Reading replacements in a nanobody against a YokE-like PH domain

The target is the YokE-like PH domain-containing protein from Methanimicrococcus.

Target sequence: MEDILIDVRKKLSEKGFIQNDLLTWGMKREASISLNRENVFFGIKDGEFMILPFTDFNTVLYDQVKYYKKGEVEIKFLSFFGTFKITFKNGSKKKSTKYGLLAGREDIKEIILVFYD

Starting nanobody, numbered sequentially along the chain: DVQLVESGGGLVNPGGSLRLSCAASGRSIRTDEVGWFRQAPGKEREFVVAIFVLVITEDAVSLEGRFTISRDNAKNTVYLQINSLRPEDTAVYYCASRTYRSSDWYFGVGAVDYWGQGTLVTVSS

Computed backbone of the complex, before any changes:
């Protein structure tokens, strides 16, 4: 498959949102199978894990970008469903979101290496 | 090359717990994908759980919260904590590793670069 993220990587790097041109496309999975098509980019910047929502490649929600330090998130892979489960920690409260990876899959392991280094 | 040596197996009563260790030598496994497989008599070797850095890979169908993987990079060692042991958990448990090189998070028998020799866990009836 050709790299459908090539232009997005360039734009996000030029805007200073990511480093090392590492970018992965994830899509939220919900318990209900309704019209819940929330897309995110995963990236890395200054050792922090980036989550950047978008609706399509031309409509990126830059004002909703979030960066997470170690300890603020826990990442698991659920192999039976082929999904990443990210647990967000806010004091004593925990909230989890599941994602399927649609493109840039090779980048996610390198993002994880940099994040946890 | 890495060499993997499992330990901690033995005979245990139902409901008991064991902690298995996988000590690696030859090089650091800090960035390897490391996991546990098991093989009961007459059965195929099956995946149990794996870890890459701090990301745990689990099979949600086979997990009931009884198997917990962890690592100690200072000791170059990965652990498997098995709680609430049942007779059907009786098996030889194998440590397995592969060099990070793939976006595929599935860690099947055919993807393993290095195997340990195994440690036997027997759950008495």
């Amino acid at each position: 498959m050709e790299d459908i993220l090539i232009d997005v990587r360039k734009k996000l790097s030029e805007k200073g949102f990511i480093q090392n041109d590492l970018l992965t496309w994830g899509m939220k999975r919900e318990a209900s199978i309704s019209l819940n098509r929330e897309n995110v980019f995963f990236g890395i910047k200054d050792g922090e894990f980036m989550i950047l929502p978008f609706t399509d490649f031309n409509t990126v929600l830059y004002d909703q970008v979030k960066y997470y330090k170690k300890g603020e998130v826990e990442i698991k892979f659920l192999s039976f469903f082929g999904t990443f489960k990210i647990t967000f920690k806010n004091g004593s409260k925990k909230k989890s979101t599941k994602y399927g990876l649609l493109a840039g899959r090779e980048d996610i392991k390198e993002i994880i290496l940099v994040f946890y280094d | 090359d890495v060499q993997l040596v499992e330990s901690g197996g033995g005979l245990v009563n139902p409901g008991g717990s064991l902690r298995l260790s996988c000590a690696a030598s030859g090089r650091s496994i800090r960035t390897d994908e490391v996991g546990w497989f098991r093989q009961a008599p007459g059965k195929e070797r099956e995946f149990v759980v794996a870890i890459f850095v701090l990301v745990i890979t689990e099979d949600a169908v086979s997990l009931e919260g009884r198997f917990t993987i962890s690592r100690d990079n200072a000791k170059n060692t990965v652990y498997l904590q098995i709680n609430s042991l049942r007779p059907e958990d009786t098996a030889v448990y194998y440590c397995a590793s592969r060099t990070y090189r793939s976006s595929d998070w599935y860690f099947g028998v055919g993807a393993v670069d290095y195997w340990g020799q195994g440690t036997l866990v027997t759950v008495s009836s």

Every structure, and every gain, loss or tie in binding, is computed rather than measured.

Problem: Is I56→W/S103→E predicted to be bad news for binding?

Solution: No, neither good nor bad, so the starting nanobody remains the working design. In CDR2, W56 keeps the backbone hydrogen bond to the target's F77 and adds contact with its K76. In CDR3, S103 only grazes the target, and E103 finds no steady partner. A bond between backbones can survive a new side chain, which may explain the tolerance at 56.

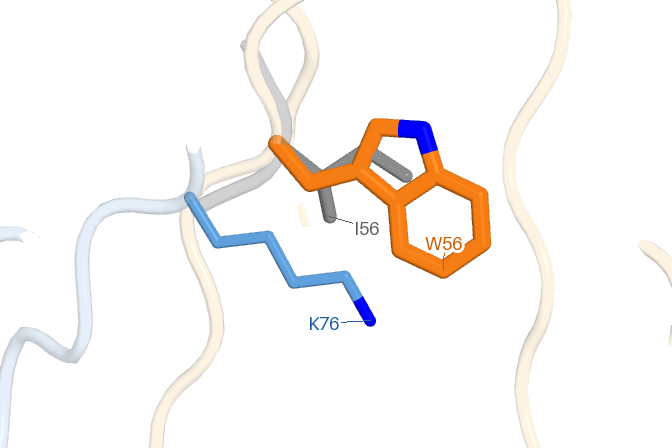
I56→W beside target K76, with the old side chain in gray, the new in orange and target residues in blue. Each close-up shows one of several predicted models, with close polar atoms joined by dashes; some don't hold up in repeat predictions, and the text doesn't count them.

Problem: Is the V53→A mutant predicted to bind more strongly?

Solution: No, it appears to bind more weakly and is dropped. V53, in CDR2, rests against I112, L113 and Y116 on the target's helix, whereas alanine reaches only Y116. The shorter side chain probably leaves this hydrophobic patch underfilled.

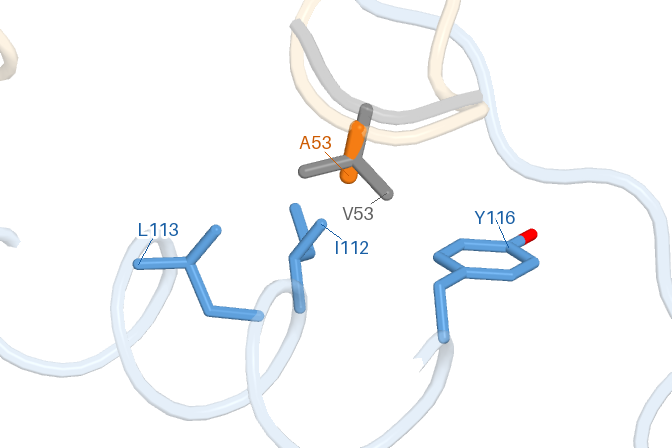
V53→A with target I112, L113 and Y116.

Problem: Would D59→S be expected to bind less well than the working design?

Solution: No, it is predicted to bind better and becomes the working design. This CDR2 position skims the target's S79 loop with either residue. The changes lie elsewhere: the binder's A60, L63 and Y106 gain contact with target F80, F81 and F77 respectively, although V53 loses target I112. Removing a charge may help the binder settle against the aromatic loop.

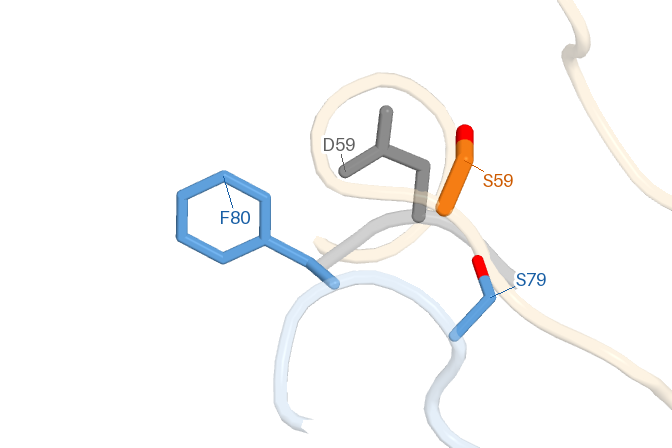
D59→S with target S79 and F80.

Problem: Does R30→W/F52→W harm predicted binding?

Solution: Yes, it does, and the pair is discarded. In CDR1, R30 forms a salt bridge with the target's D117, while neutral W30 merely brushes its Y116. In CDR2, W52 keeps the phenylalanine's helix contacts and also reaches target F77, but the binder's T31, L63 and Y106 lose contacts. The missing charge pair or the extra bulk could be responsible.

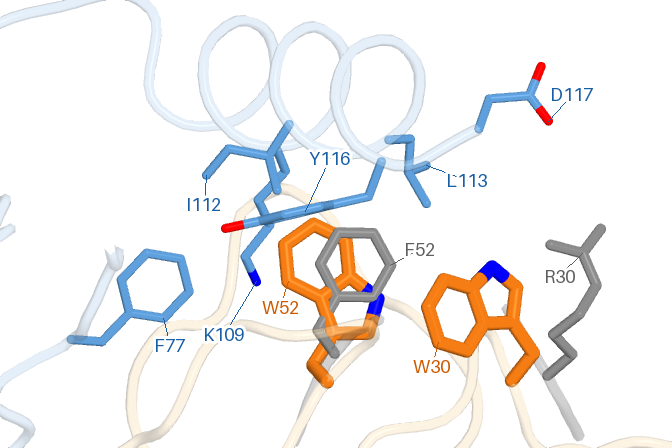
R30→W/F52→W with target F77, K109, I112, L113, Y116 and D117.

Problem: Is S102→K/Y106→G predicted to strengthen binding?

Solution: Yes, it appears stronger, and both CDR3 replacements join the working design. S102 hardly meets the helix, whereas the long, positive K102 forms a salt bridge with the target's E110. G106 gives up the tyrosine's contacts with target F77 and S79. The new charge pair is a plausible benefit, but glycine may also relax the loop, and neither is tested alone.

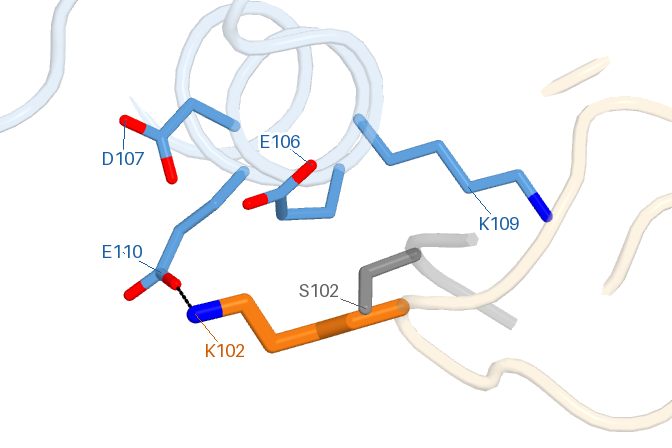
S102→K with target E106, D107, K109 and E110.

Problem: Would V55→W weaken binding in the model?

Solution: Yes, greatly, so valine stays. V55, in CDR2, nestles between the target's strand, at I75 and K76, and its helix, at I112. With tryptophan, the binder cannot be placed reliably. The space is probably too tight for so large a side chain.

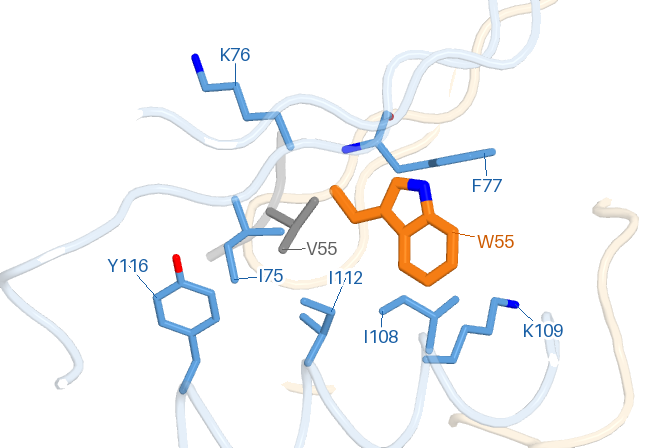
V55→W with target I75, K76, F77, I108, K109, I112 and Y116.

Problem: Is F52→G bad news for predicted binding?

Solution: Yes, very bad, and it is rejected. The F52 ring lies against the target's K109, I112 and L113, and without it no trustworthy arrangement of the complex emerges. Glycine likely both removes hydrophobic cover from the helix and loosens CDR2.

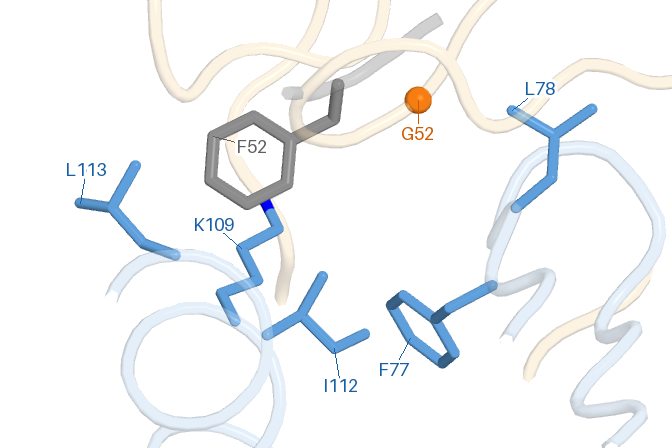
F52→G with target F77, L78, K109, I112 and L113.

Problem: Is L54→G/Y100→N expected to bind more strongly?

Solution: No, it appears comparable, and the working design is unchanged. L54, in CDR2, leans on the target's Y116, and Y100, in CDR3, on its K109 and L113. Both smaller residues make only glancing contact, and the binder's W105 loses target I108. These contacts may be dispensable, or the two replacements may offset each other.

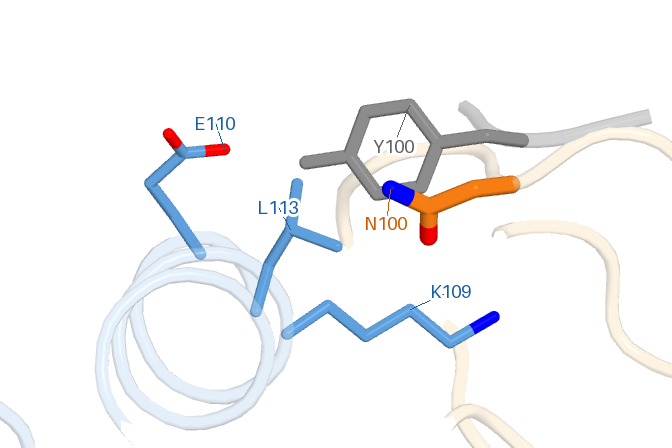
Y100→N with target K109, E110 and L113.

Problem: Would T57→F be predicted to bind less well?

Solution: Yes, far less well, so threonine is kept. Both residues touch the target's F77, so the contacts do not explain the drop. One possibility is that a bulky ring strains this stretch of CDR2, whose neighbouring residues hydrogen-bond to the target's backbone.

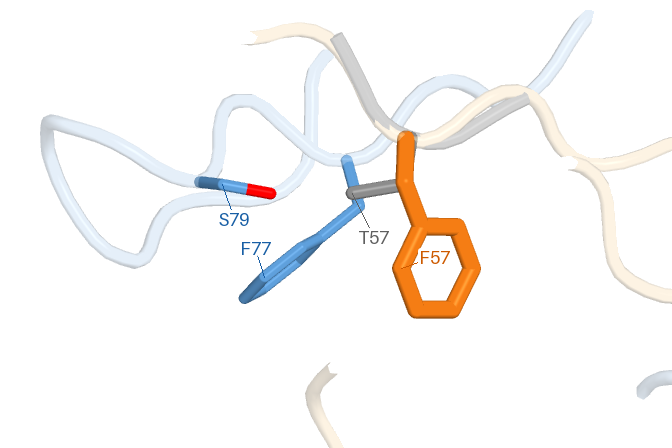
T57→F with target F77 and S79.

Problem: Does R98→Y/W105→Y hurt predicted binding?

Solution: Yes, severely, and neither CDR3 replacement is kept. Y98 removes a positive charge from beside the target's K109, which should in principle help. However, the binder's W105 spans target F77, F84, I108, K109 and I112, while Y105 only brushes target R105. The binder's D104 also loses its hydrogen bond to target K109. Emptying the hydrophobic site may contribute, but the effect cannot be separated from that of Y98.

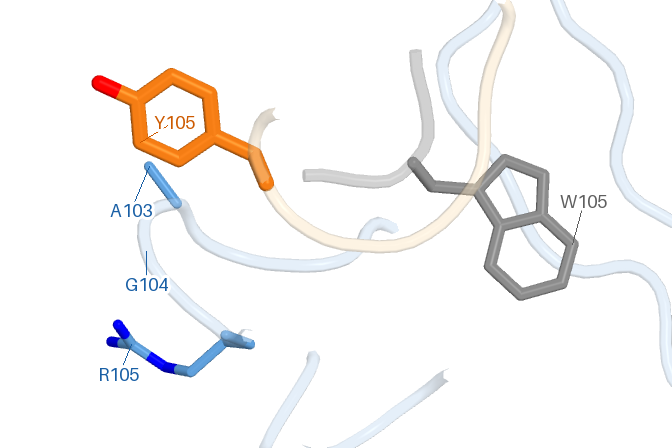
W105→Y with target A103, G104 and R105, the old binder laid onto the new pose.

Problem: Is the L54→G/S103→G mutant predicted to bind more strongly?

Solution: Yes, it appears to, and it becomes the working design. G54 again gives up close contact with the target's Y116, and G103, like the serine before it, only skims the helix. The contacts offer no clear explanation, though glycines may let CDR2 and CDR3 adopt more comfortable shapes. Neither replacement can take the credit alone.

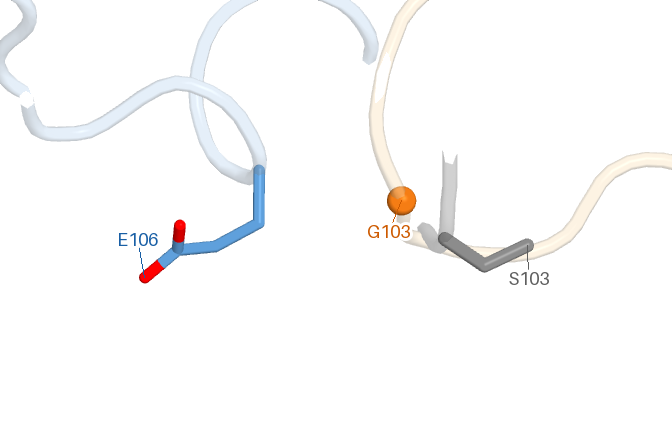
S103→G with target E106.

Problem: Would E58→I/G103→N be expected to bind less well?

Solution: Yes, less well, so it is set aside. In CDR2, I58 preserves the backbone hydrogen bonds to target F77 and S79 and the contact with K76 and L78, but cannot form the glutamate's salt bridge with K76. In CDR3, N103 gains contact with target E106. The lost charge pair is a likely cost, though giving up glycine may matter too.

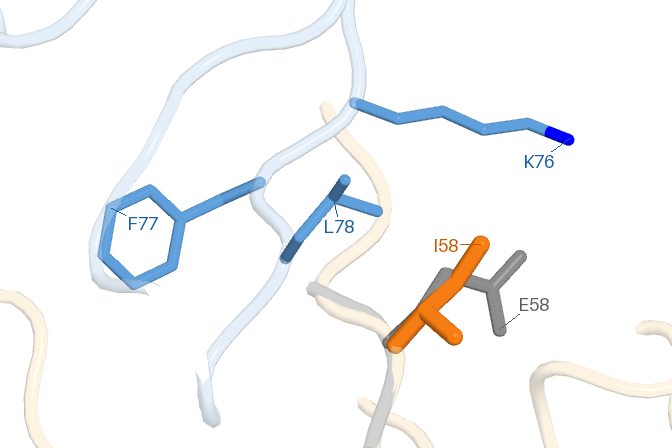
E58→I with target K76, F77 and L78.

Problem: Is F52→M/E58→N bad news for binding in the model?

Solution: Yes, the predicted loss is large, and the mutant is dropped. F52 covers the target's K109 and I112, while E58 holds its strand and pairs with its K76. With flexible methionine and shorter, neutral asparagine, the binder has no reliable placement. Disturbing both CDR2 supports together may be too much.

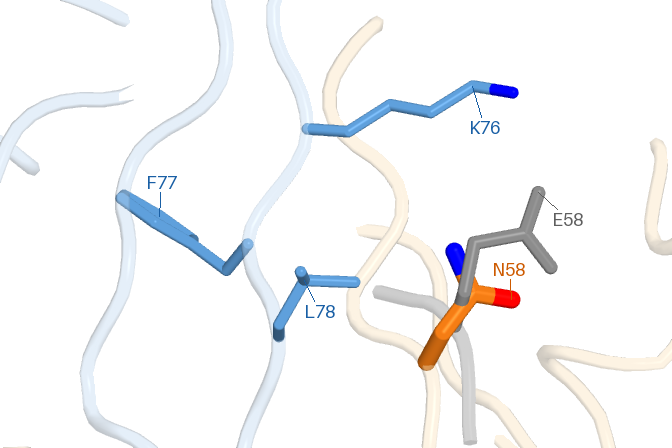
E58→N with target K76, F77 and L78.

Problem: Is I56→S/T57→F predicted to improve binding?

Solution: No, it appears far weaker and is not adopted. S56 retains the backbone bond to target F77, and F57 still touches that residue. However, the binder's E58 loses its salt bridge with target K76, and W105 loses target F84. Since T57→F alone also fares very poorly, it is the likelier cause.

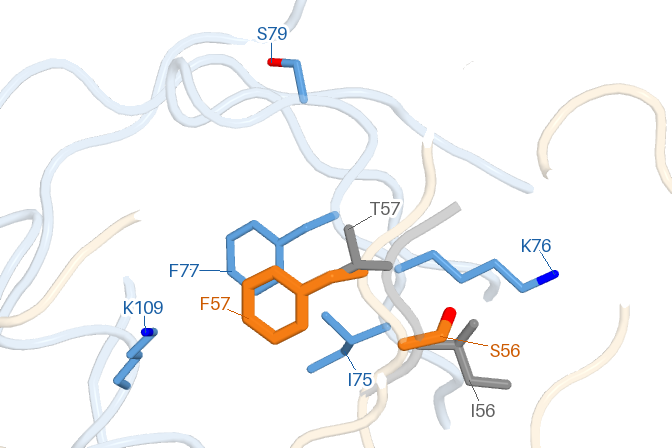
I56→S/T57→F with target I75, K76, F77, S79 and K109.

Problem: Would G54→N/W105→Y be predicted to bind less well?

Solution: No, about as well, and the working design stands. N54 contacts the target's Y116, which the binder's V55 releases. Y105 leaves the tryptophan's hydrophobic site for target R105 and E106. Meanwhile the binder's D104 gains a salt bridge, and G106 a backbone hydrogen bond, with target K109. This rearrangement may compensate, so tyrosine at 105 is not always costly.

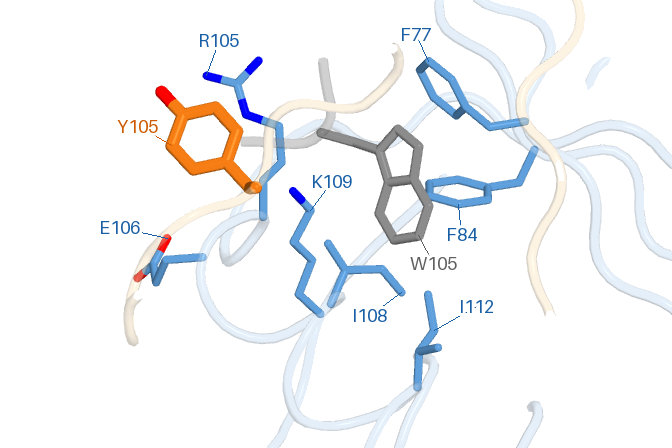
W105→Y with target F77, F84, R105, E106, I108, K109 and I112.

The best design overall carries L54→G/D59→S/S102→K/S103→G/Y106→G. It is predicted to bind far better than the starting nanobody, and its interface is modelled with confidence.

Final sequence: DVQLVESGGGLVNPGGSLRLSCAASGRSIRTDEVGWFRQAPGKEREFVVAIFVGVITESAVSLEGRFTISRDNAKNTVYLQINSLRPEDTAVYYCASRTYRKGDWGFGVGAVDYWGQGTLVTVSS

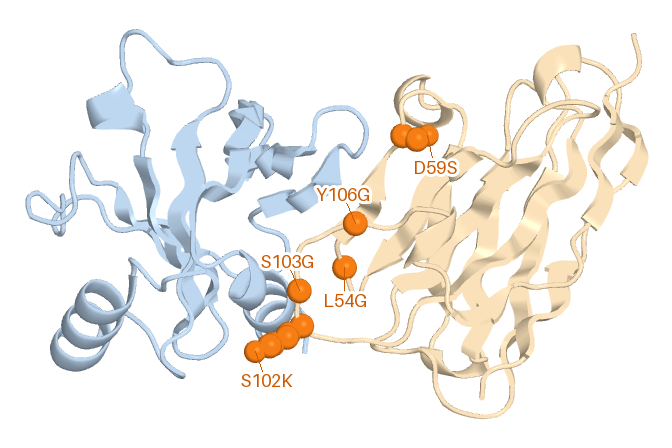
The final complex, with the target in pale blue, the binder in pale orange and side chains that differ from the start as orange spheres.

The predictions favor a binder that grips the target's strand and helix together. CDR2 carries much of this, with an aromatic F52 and a hydrophobic V53 against the helix, a compact V55 between helix and strand, and a small T57 beside target F77. Binder positions 56 and 58 pair with the target's backbone, and glutamate at 58 also meets target K76. In CDR3, W105 fills the site around target F77, F84 and I112, although tyrosine is tolerated in one rearranged mutant.

Complementary charges surround this core: the binder's R30, E33 and D104 pair with target D117, K109 and R105 respectively. K102 is retained, but its bridge to target E110 is not seen in the final model. Serine is favored at binder position 59, and glycine at 54, 103 and 106 as part of paired replacements. The predictions argue against large rings at binder positions 55 and 57, against trimming F52 or V53 and, less certainly, against removing the charges at 30 and 58.